Scientist: The target is a phage tail assembly chaperone from Nitrosomonas: MFKIEQQKTVIWPVPVSIPRDGGRITRSTFDAEFELLPQNEFTAIYQQDGGNDEDLLRRVLVGWQGVADPDGDPFDYSEERRELLIGIPYVRTALVSAYLDCSFGKAAARKN

The starting antibody Fv, with heavy (HC) and light (LC) chains each numbered sequentially, is: VH: EVQLEQSGAELMKPGASVKISCKATGYTFTDDFIEWIKQRPGHSLEWIGEIDPEDGDTYYNEKVKGKVTFTADASSNTAYMQLSSLTSEDSAVYYCARGQSALEYWGQGTTLTVSS VL: DIELTQSPATLSVTPGDSVSLSCRASQSVDFPLHWYQQKSHESPRLLIKYAQFSMSGIPSRFSGSGSGTDFTLSINSVETEDFGVYFCQQSGSSSWTFGGGTKLDIK

Structure prediction before any mutation:
């Protein structure tokens, strides 16, 4: 009997450097749920110049925990809210950096 | 703020052993591997290997097997590299570093001089 | 081991020039190819990870490109603080390696 397996997801910490008045930085961390792409699909997203980070995150960011809106209320994951979150440059940068480490870091790269 | 602070310079004689420390602050020490890097004067960087501070698991570059031993002490947030049977080829700056794949955080380096 | 060959060994330029530094791998590295800057008597500083992704706080004049075996670090309009040695590094195999470096000198 052939059984189709669900694609695995990984819960991964996302450290965010939040810019503040006067050039100060606040650091905060939330957990993202990432769906890891096959190598060829990841490559296809980044074969073209710039503007592809949002396309990556639309494909791989499938959940999160520990995010609040400006009023401090829980900002639960939805695809619509994902668009709002990834539209914030410092959040988008943090998410891409976290995904790269999750997908290509020690757990993915080591063969020993 | 993540910081890696290494022990001070060492002047050693051939055949001796030395232990270099790397104290980590600003993150949970057991969350990431510590990498060790060698740089001889006028040469490129050479990856020596790594230790997982969570369980003490290690991986060494094959070129340094038998020369180097890594340890870690979670209670002091400190990783160690011991070099044995020192020769002049061991004279270098040694770095500890941290990162998942790319090395984002580096210690200040420890200069080891081996001379007769 | 994957050998990384950097060229040229030295670049002498005037501030304001644009330059490209090459890193060629002996076999495919895919994405885990990273770039560092090292100034005299300092630790290396990570500039770009995974070929093209700049670290926070790195000036926009630095960019990375390439895939497979051929990678490039570009610096548009070099500034005086950019002089130093640049290394590429791969982490796509069990044994990590660095290139020999490119020294960026003031002309």
């Amino acid at each position: 009997m052939f059984k189709i397996e669900q694609q695995k997801t990984v819960i991964w910490p996302v450290p965010v450097s939040i810019p503040r008045d006067g050039g100060r930085i606040t650091r905060s961390t939330f957990d993202a749920e990432f769906e890891l792409l096959p190598q060829n699909e990841f490559t296809a997203i980044y074969q073209q110049d710039g503007g592809n980070d949002e396309d990556l995150l639309r494909r791989v960011l499938v959940g999160w925990q520990g995010v609040a809106d400006p009023d401090g209320d829980p900002f639960d994951y939805s695809e619509e809210r994902r668009e709002l979150l990834i539209g914030i440059p410092y959040v988008r940068t943090a998410l891409v950096s976290a995904y790269l480490d999750c997908s290509f870091g020690k757990a993915a790269a080591r063969k020993n | 703020e993540v910081q890696l602070e290494q022990s001070g310079a060492e002047l050693m004689k051939p055949g001796a052993s030395v232990k270099i420390s790397c104290k980590a602050t600003g993150y949970t020490f057991t969350d990431d591997f510590i990498e060790w890097i060698k740089q001889r004067p006028g040469h490129s960087l050479e990856w020596i290997g790594e230790i997982d501070p969570e369980d003490g698991d290690t991986y060494y570059n094959e070129k340094v097997k038998g020369k180097v031993t890594f340890t870690a002490d979670a209670s002091s947030n400190t990783a160690y590299m011991q070099l044995s049977s020192l020769t002049s080829e061991d004279s270098a700056v040694y770095y500890c570093a941290r990162g998942q794949s790319a090395l984002e955080y580096w210690g200040q380096g420890t200069t080891l001089t081996v001379s007769s | 081991d994957i050998e990384l060959t950097q060229s040229p060994a030295t670049l002498s330029v005037t501030p304001g020039d644009s330059v490209s530094l090459s890193c060629r791998a002996s076999q495919s590295v895919d994405f885990p190819l990273h770039w560092y800057q090292q100034k005299s008597h300092e630790s290396p500083r990570l500039l770009i990870k995974y070929a093209q992704f700049s670290m926070s706080g790195i000036p926009s004049r630095f960019s990375g490109s390439g895939s497979g075996t051929d990678f490039t670090l570009s610096i548009n309009s070099v500034e005086t603080e950019d002089f130093g040695v640049y290394f590429c590094q791969q982490s796509g195999s069990s044994s990590w390696t660095f290139g020999g470096g490119t020294k960026l000198d003031i002309k």

Colleague: All structures and binding effects here are computed estimates, untested by experiment.

Scientist: How would HC E104Q with LC F31Y/F53L change engagement with the target?

Colleague: Predicted engagement weakens sharply. HC E104 has no stable contact, but LC F31 packs against target Q39, F42, T43 and F104, and LC F53 against target Y46, V96 and L100. The variant has no reliable pose, so no single substitution can be blamed.

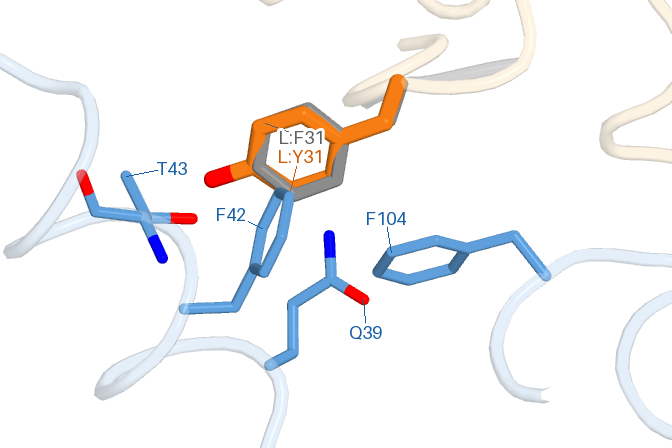
LC F31Y, overlaid on the earlier pose, by target Q39, F42, T43 and F104, with the old side chain gray, the new orange and the target blue. Each close-up shows one of several predicted models, with close polar atoms joined by dashes; the text goes by what most predictions agree on, which may be fewer bonds.

Scientist: Does HC F33M with LC Y50W weaken the interaction?

Colleague: Yes, it is predicted to. HC F33 rests on target K106, while LC Y50 covers target L100 and F104 and hydrogen-bonds to D101. Tryptophan is bulkier and lacks that hydroxyl, a possible cost, though the new contacts are uncertain.

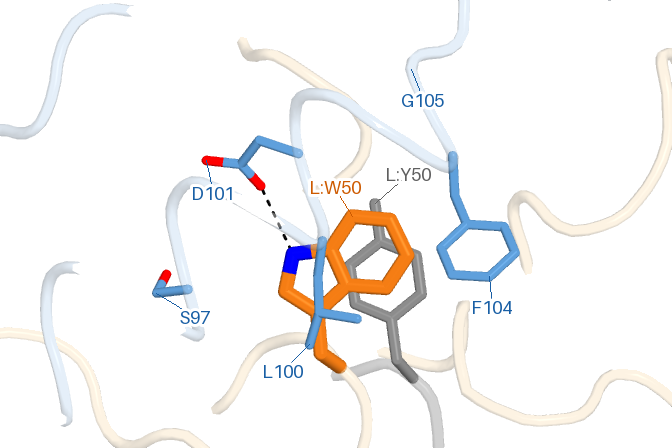
LC Y50W by target S97, L100, D101, F104 and G105.

Scientist: How would you characterise the impact of LC Q52M on the bound state?

Colleague: The modelled bound state is stabilised. In CDR-L2, glutamine only grazes target Y46, whereas methionine packs against both F42 and Y46. A flexible, nonpolar side chain probably suits these helical aromatics better than an amide. This becomes the incumbent.

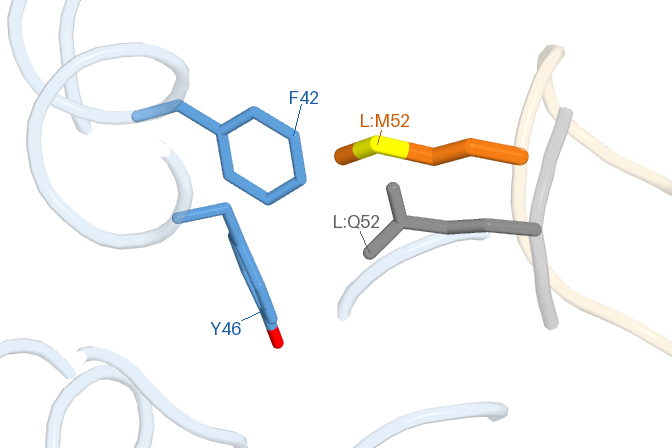
LC Q52M by target F42 and Y46.

Scientist: Is HC Y59R/S101R with LC S95G an upgrade or a downgrade?

Colleague: A large predicted downgrade. HC Y59 brushes target R110, HC S101 brushes target F104, G105 and K106, and LC S95 has no lasting contact. No dependable pose emerges, but arginines beside the target's positive charges may be repelled.

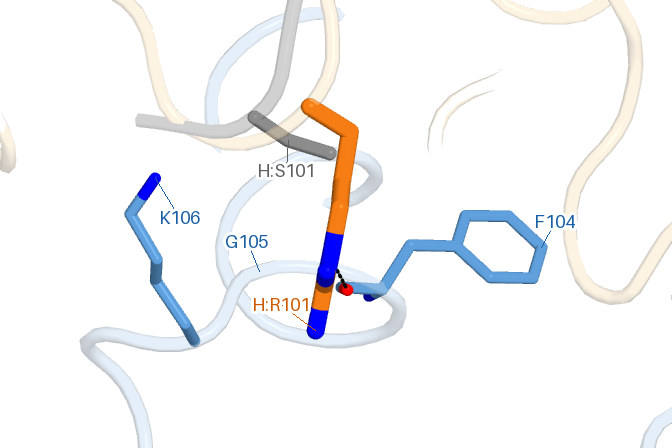
HC S101R by target F104, G105 and K106.

Scientist: Does LC Y50K/F53W raise, lower or preserve binding?

Colleague: It lowers predicted binding greatly. These CDR-L2 rings cover target F42, Y46, L100 and F104. Lysine could in principle pair with target D101, but it gives up a ring, and tryptophan may crowd its site. With the pose unresolved, both ideas are conjecture.

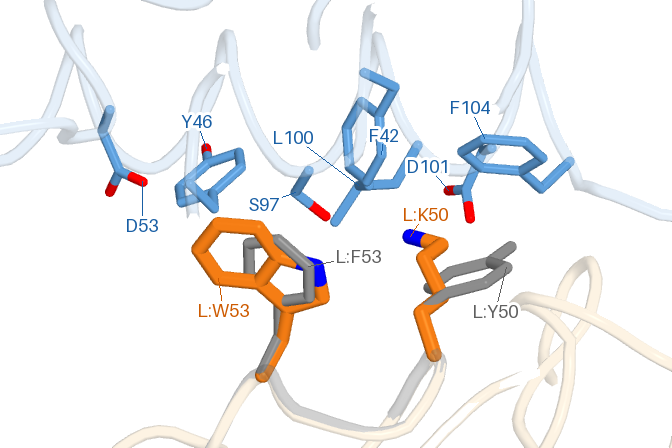
LC Y50K/F53W, overlaid on the earlier pose, by target F42, Y46, D53, S97, L100, D101 and F104.

Scientist: Can LC F31Y/S94V out-bind the incumbent?

Colleague: Yes, according to the predictions. In CDR-L1, tyrosine keeps the packing on target F42 and F104 and adds a hydrogen bond to T43, while neighbouring LC D30 gains one to target Q39. In CDR-L3, valine packs against target R110 and bonds to it through the backbone, where serine had no steady contact. Either substitution could help, and both carry forward.

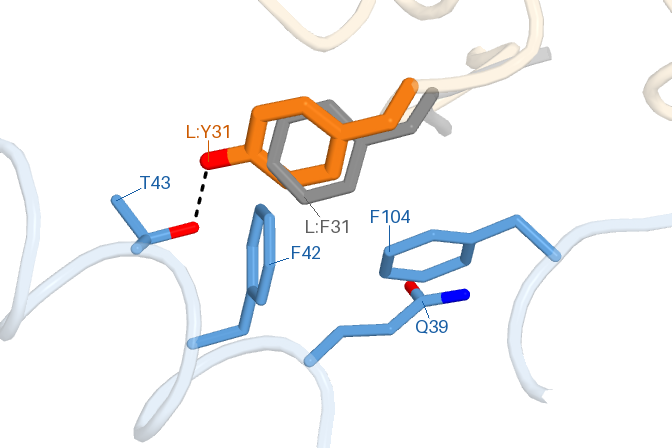
LC F31Y by target Q39, F42, T43 and F104.

Scientist: How would HC G26S/F33S/Y59L change engagement?

Colleague: Predicted engagement strengthens, and all three join the incumbent. HC position 26 stays out of contact, HC S33 only skims target K106 where phenylalanine packed, and HC L59 picks up a faint touch on target R110. These contacts do not explain the gain.

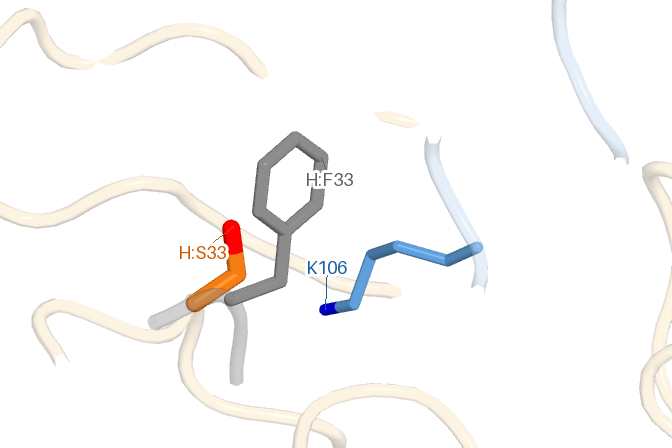
HC F33S by target K106.

Scientist: Does HC S33E with LC F53Y/G92L weaken the interaction?

Colleague: Yes, the modelled interaction weakens, despite new salt bridges from HC E33 to target K106 and R110 and from LC K49 to target D101. LC L92 just reaches target A109. LC Y53 bonds to the backbone of target T93 and keeps V96 and L100, but loses F42 and Y46. That lost aromatic packing may outweigh the polar gains.

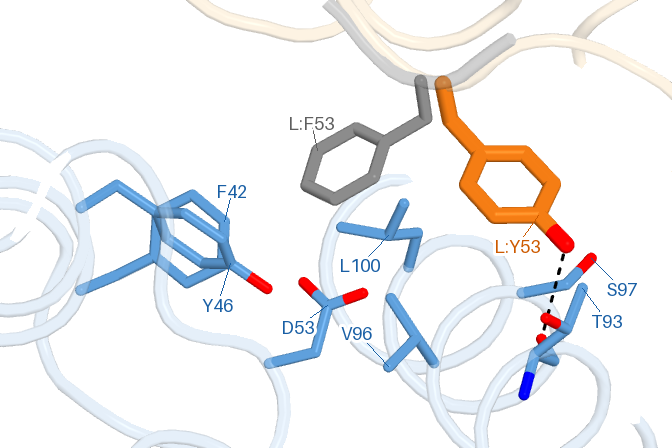
LC F53Y by target F42, Y46, D53, T93, V96, S97 and L100.

Scientist: What does HC F29Y/S101T do to the bound state?

Colleague: It stabilises it in the model, so both are kept. In CDR-H3, threonine packs on target G105 and K106, which serine merely brushed, perhaps thanks to its extra methyl. HC Q100 trades a backbone hydrogen bond with target K106 for packing, and HC Y29 loses phenylalanine's contact with target P15. The credit cannot be divided.

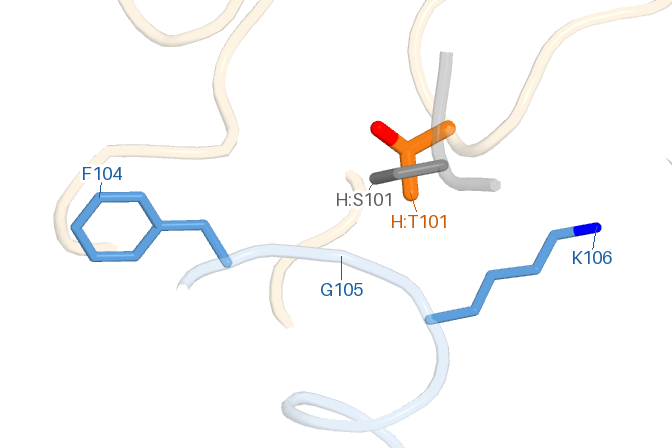
HC S101T by target F104, G105 and K106.

Scientist: Is HC E35Y an upgrade or a downgrade?

Colleague: A predicted downgrade. The CDR-H1 salt bridge to target K106 becomes a hydrogen bond. HC S33 also bonds to that lysine, but HC Q100 and LC W96 stop packing on it. Neutral partners apparently cannot replace the charge pair and its surrounding packing.

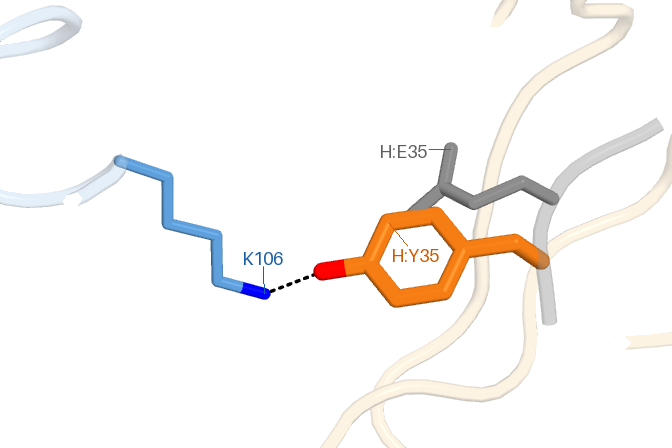
HC E35Y by target K106.

Scientist: Does LC Y31F raise, lower or preserve binding?

Colleague: It lowers predicted binding. Phenylalanine packs on target F42, T43 and F104, but loses the hydrogen bond to T43 and the contact with Q39. A new bond from HC Q100 to the target K106 backbone does not compensate. This lone reversal suggests the hydroxyl matters, even though tyrosine also appeared in the first variant.

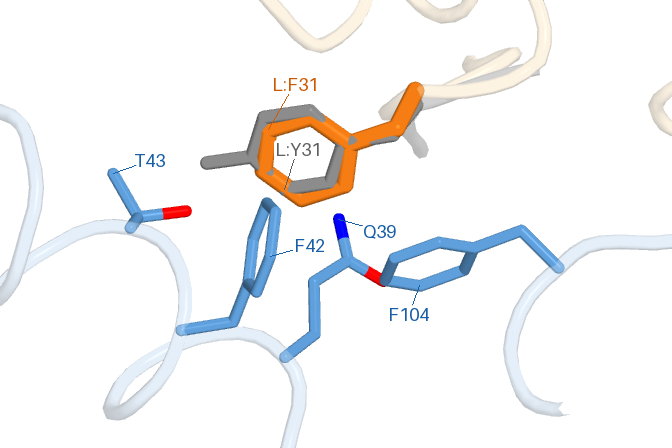
LC Y31F by target Q39, F42, T43 and F104.

Scientist: Can HC T101H with LC S93R out-bind the incumbent?

Colleague: No, it is predicted to fall far short. Histidine packs on target F104 and bonds to its backbone, abandoning threonine's hold on G105 and K106. LC position 93 shifts from grazing target A109 to grazing R110, bringing like charges close. Either could hurt.

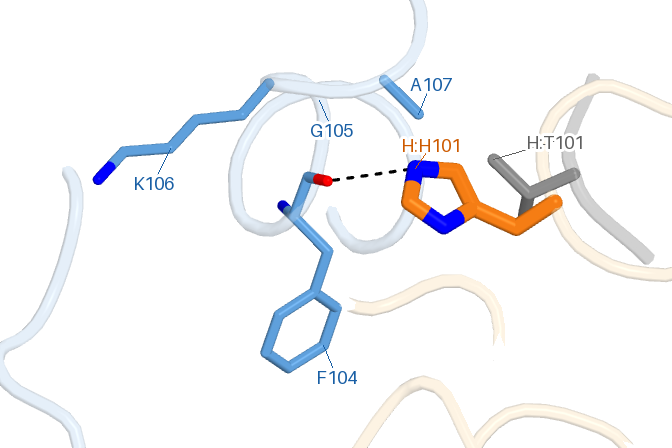
HC T101H by target F104, G105, K106 and A107.

Scientist: How would HC L59Y with LC P32L/G92S change engagement?

Colleague: Predicted engagement drops steeply. HC Y59 grazes target N112 instead of R110, LC L32 packs on target F104 as proline did, and LC S92 loses a light touch on target A109. HC Q100 releases target K106, though R110 gains contacts elsewhere. That hardly explains such a drop; replacing proline and glycine may disturb the loop shapes.

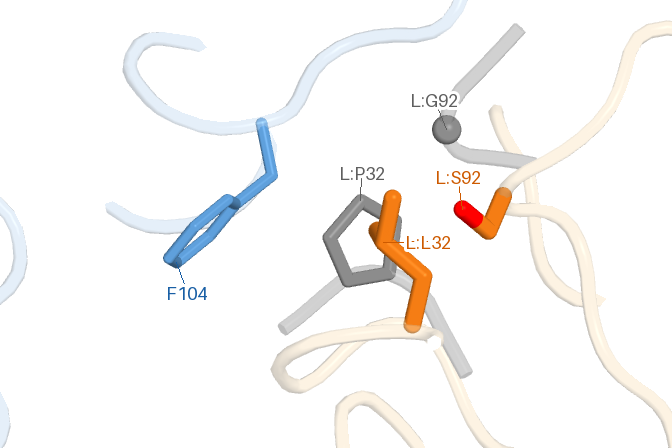
LC P32L/G92S by target F104.

Scientist: Does HC E50S/L59D weaken the interaction?

Colleague: Yes, severely, in the predictions. In CDR-H2, E50 forms salt bridges with target K106 and R110. Serine contacts neither, and HC D59, like leucine, scarcely reaches R110. The pose shifts, and HC Q100 and LC V94 lose their packing on those target residues. The acid's placement seems to matter more than net charge.

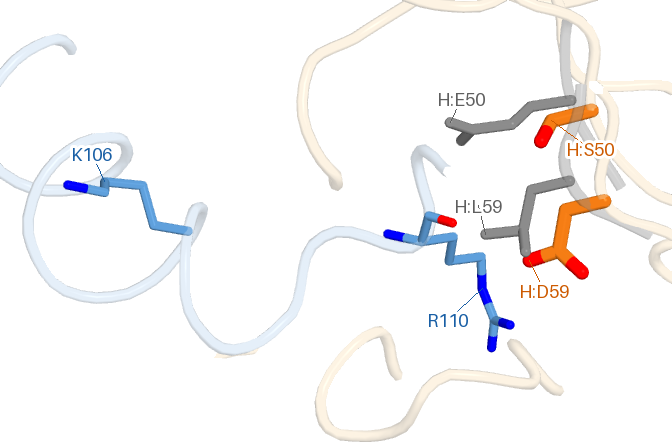
HC E50S/L59D by target K106 and R110.

Scientist: How would you characterise the impact of HC E35R/L59K with LC F53V?

Colleague: The modelled bound state is strongly destabilised, with no trustworthy pose. Arginine replaces a salt-bridge partner of target K106, and lysine goes in near target R110, so repulsion is plausible. Valine is probably also too small to span target F42, Y46, V96 and L100 as phenylalanine does.

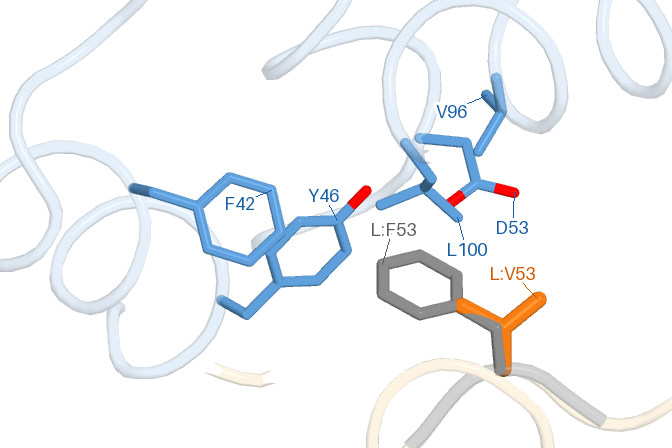
LC F53V, overlaid on the earlier pose, by target F42, Y46, D53, V96 and L100.

Scientist: Is HC E50W with LC Y50K/F53L an upgrade or a downgrade?

Colleague: A major predicted downgrade, again without a settled pose. It removes the acid bridging target K106 and R110, along with both CDR-L2 rings around target L100. Losing charge pairing and aromatic packing together is the likely cause.

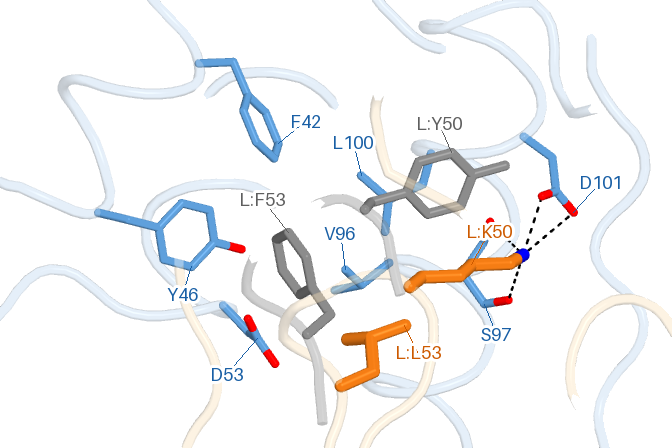
LC Y50K/F53L by target F42, Y46, D53, V96, S97, L100 and D101.

Scientist: Which design is best overall?

Colleague: The incumbent, carrying HC G26S/F29Y/F33S/Y59L/S101T and LC F31Y/Q52M/S94V. It has a confidently modelled interface and is predicted to bind far better than the start: VH: EVQLEQSGAELMKPGASVKISCKATSYTYTDDSIEWIKQRPGHSLEWIGEIDPEDGDTLYNEKVKGKVTFTADASSNTAYMQLSSLTSEDSAVYYCARGQTALEYWGQGTTLTVSS VL: DIELTQSPATLSVTPGDSVSLSCRASQSVDYPLHWYQQKSHESPRLLIKYAMFSMSGIPSRFSGSGSGTDFTLSINSVETEDFGVYFCQQSGSVSWTFGGGTKLDIK

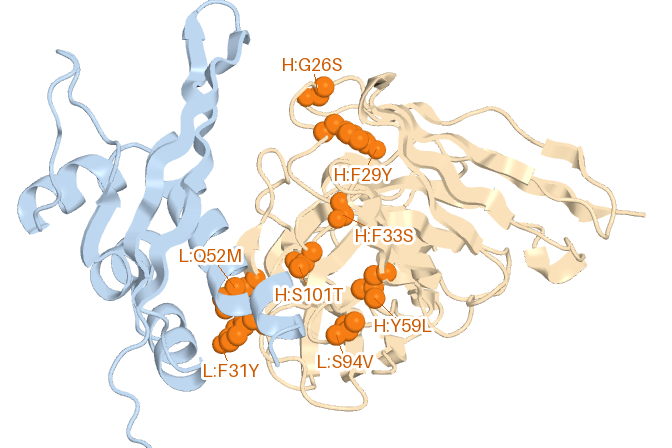
The final complex, with the target pale blue, the binder pale orange and side chains that differ from the start as orange spheres.

Scientist: What does this target want from a binder?

Colleague: The predictions favor aromatic and nonpolar cover for the target's helical patch of F42, Y46, V96, L100 and F104, supplied by LC Y31, P32, Y50, M52 and F53. Hydrogen bonds edge that patch, from LC D30, Y31, K49 and Y50 to target Q39, T43, S97 and D101, respectively.

For target K106 and R110, they favor glutamates at HC 35 and 50, backed by packing from HC Q100, compact HC T101, and LC V94 and W96.

They disfavor removing those acids or the LC Y31 hydroxyl, adding positive charge near target K106 and R110, and replacing LC Y50 or F53. The last two cautions rest on combined substitutions, so they are less certain.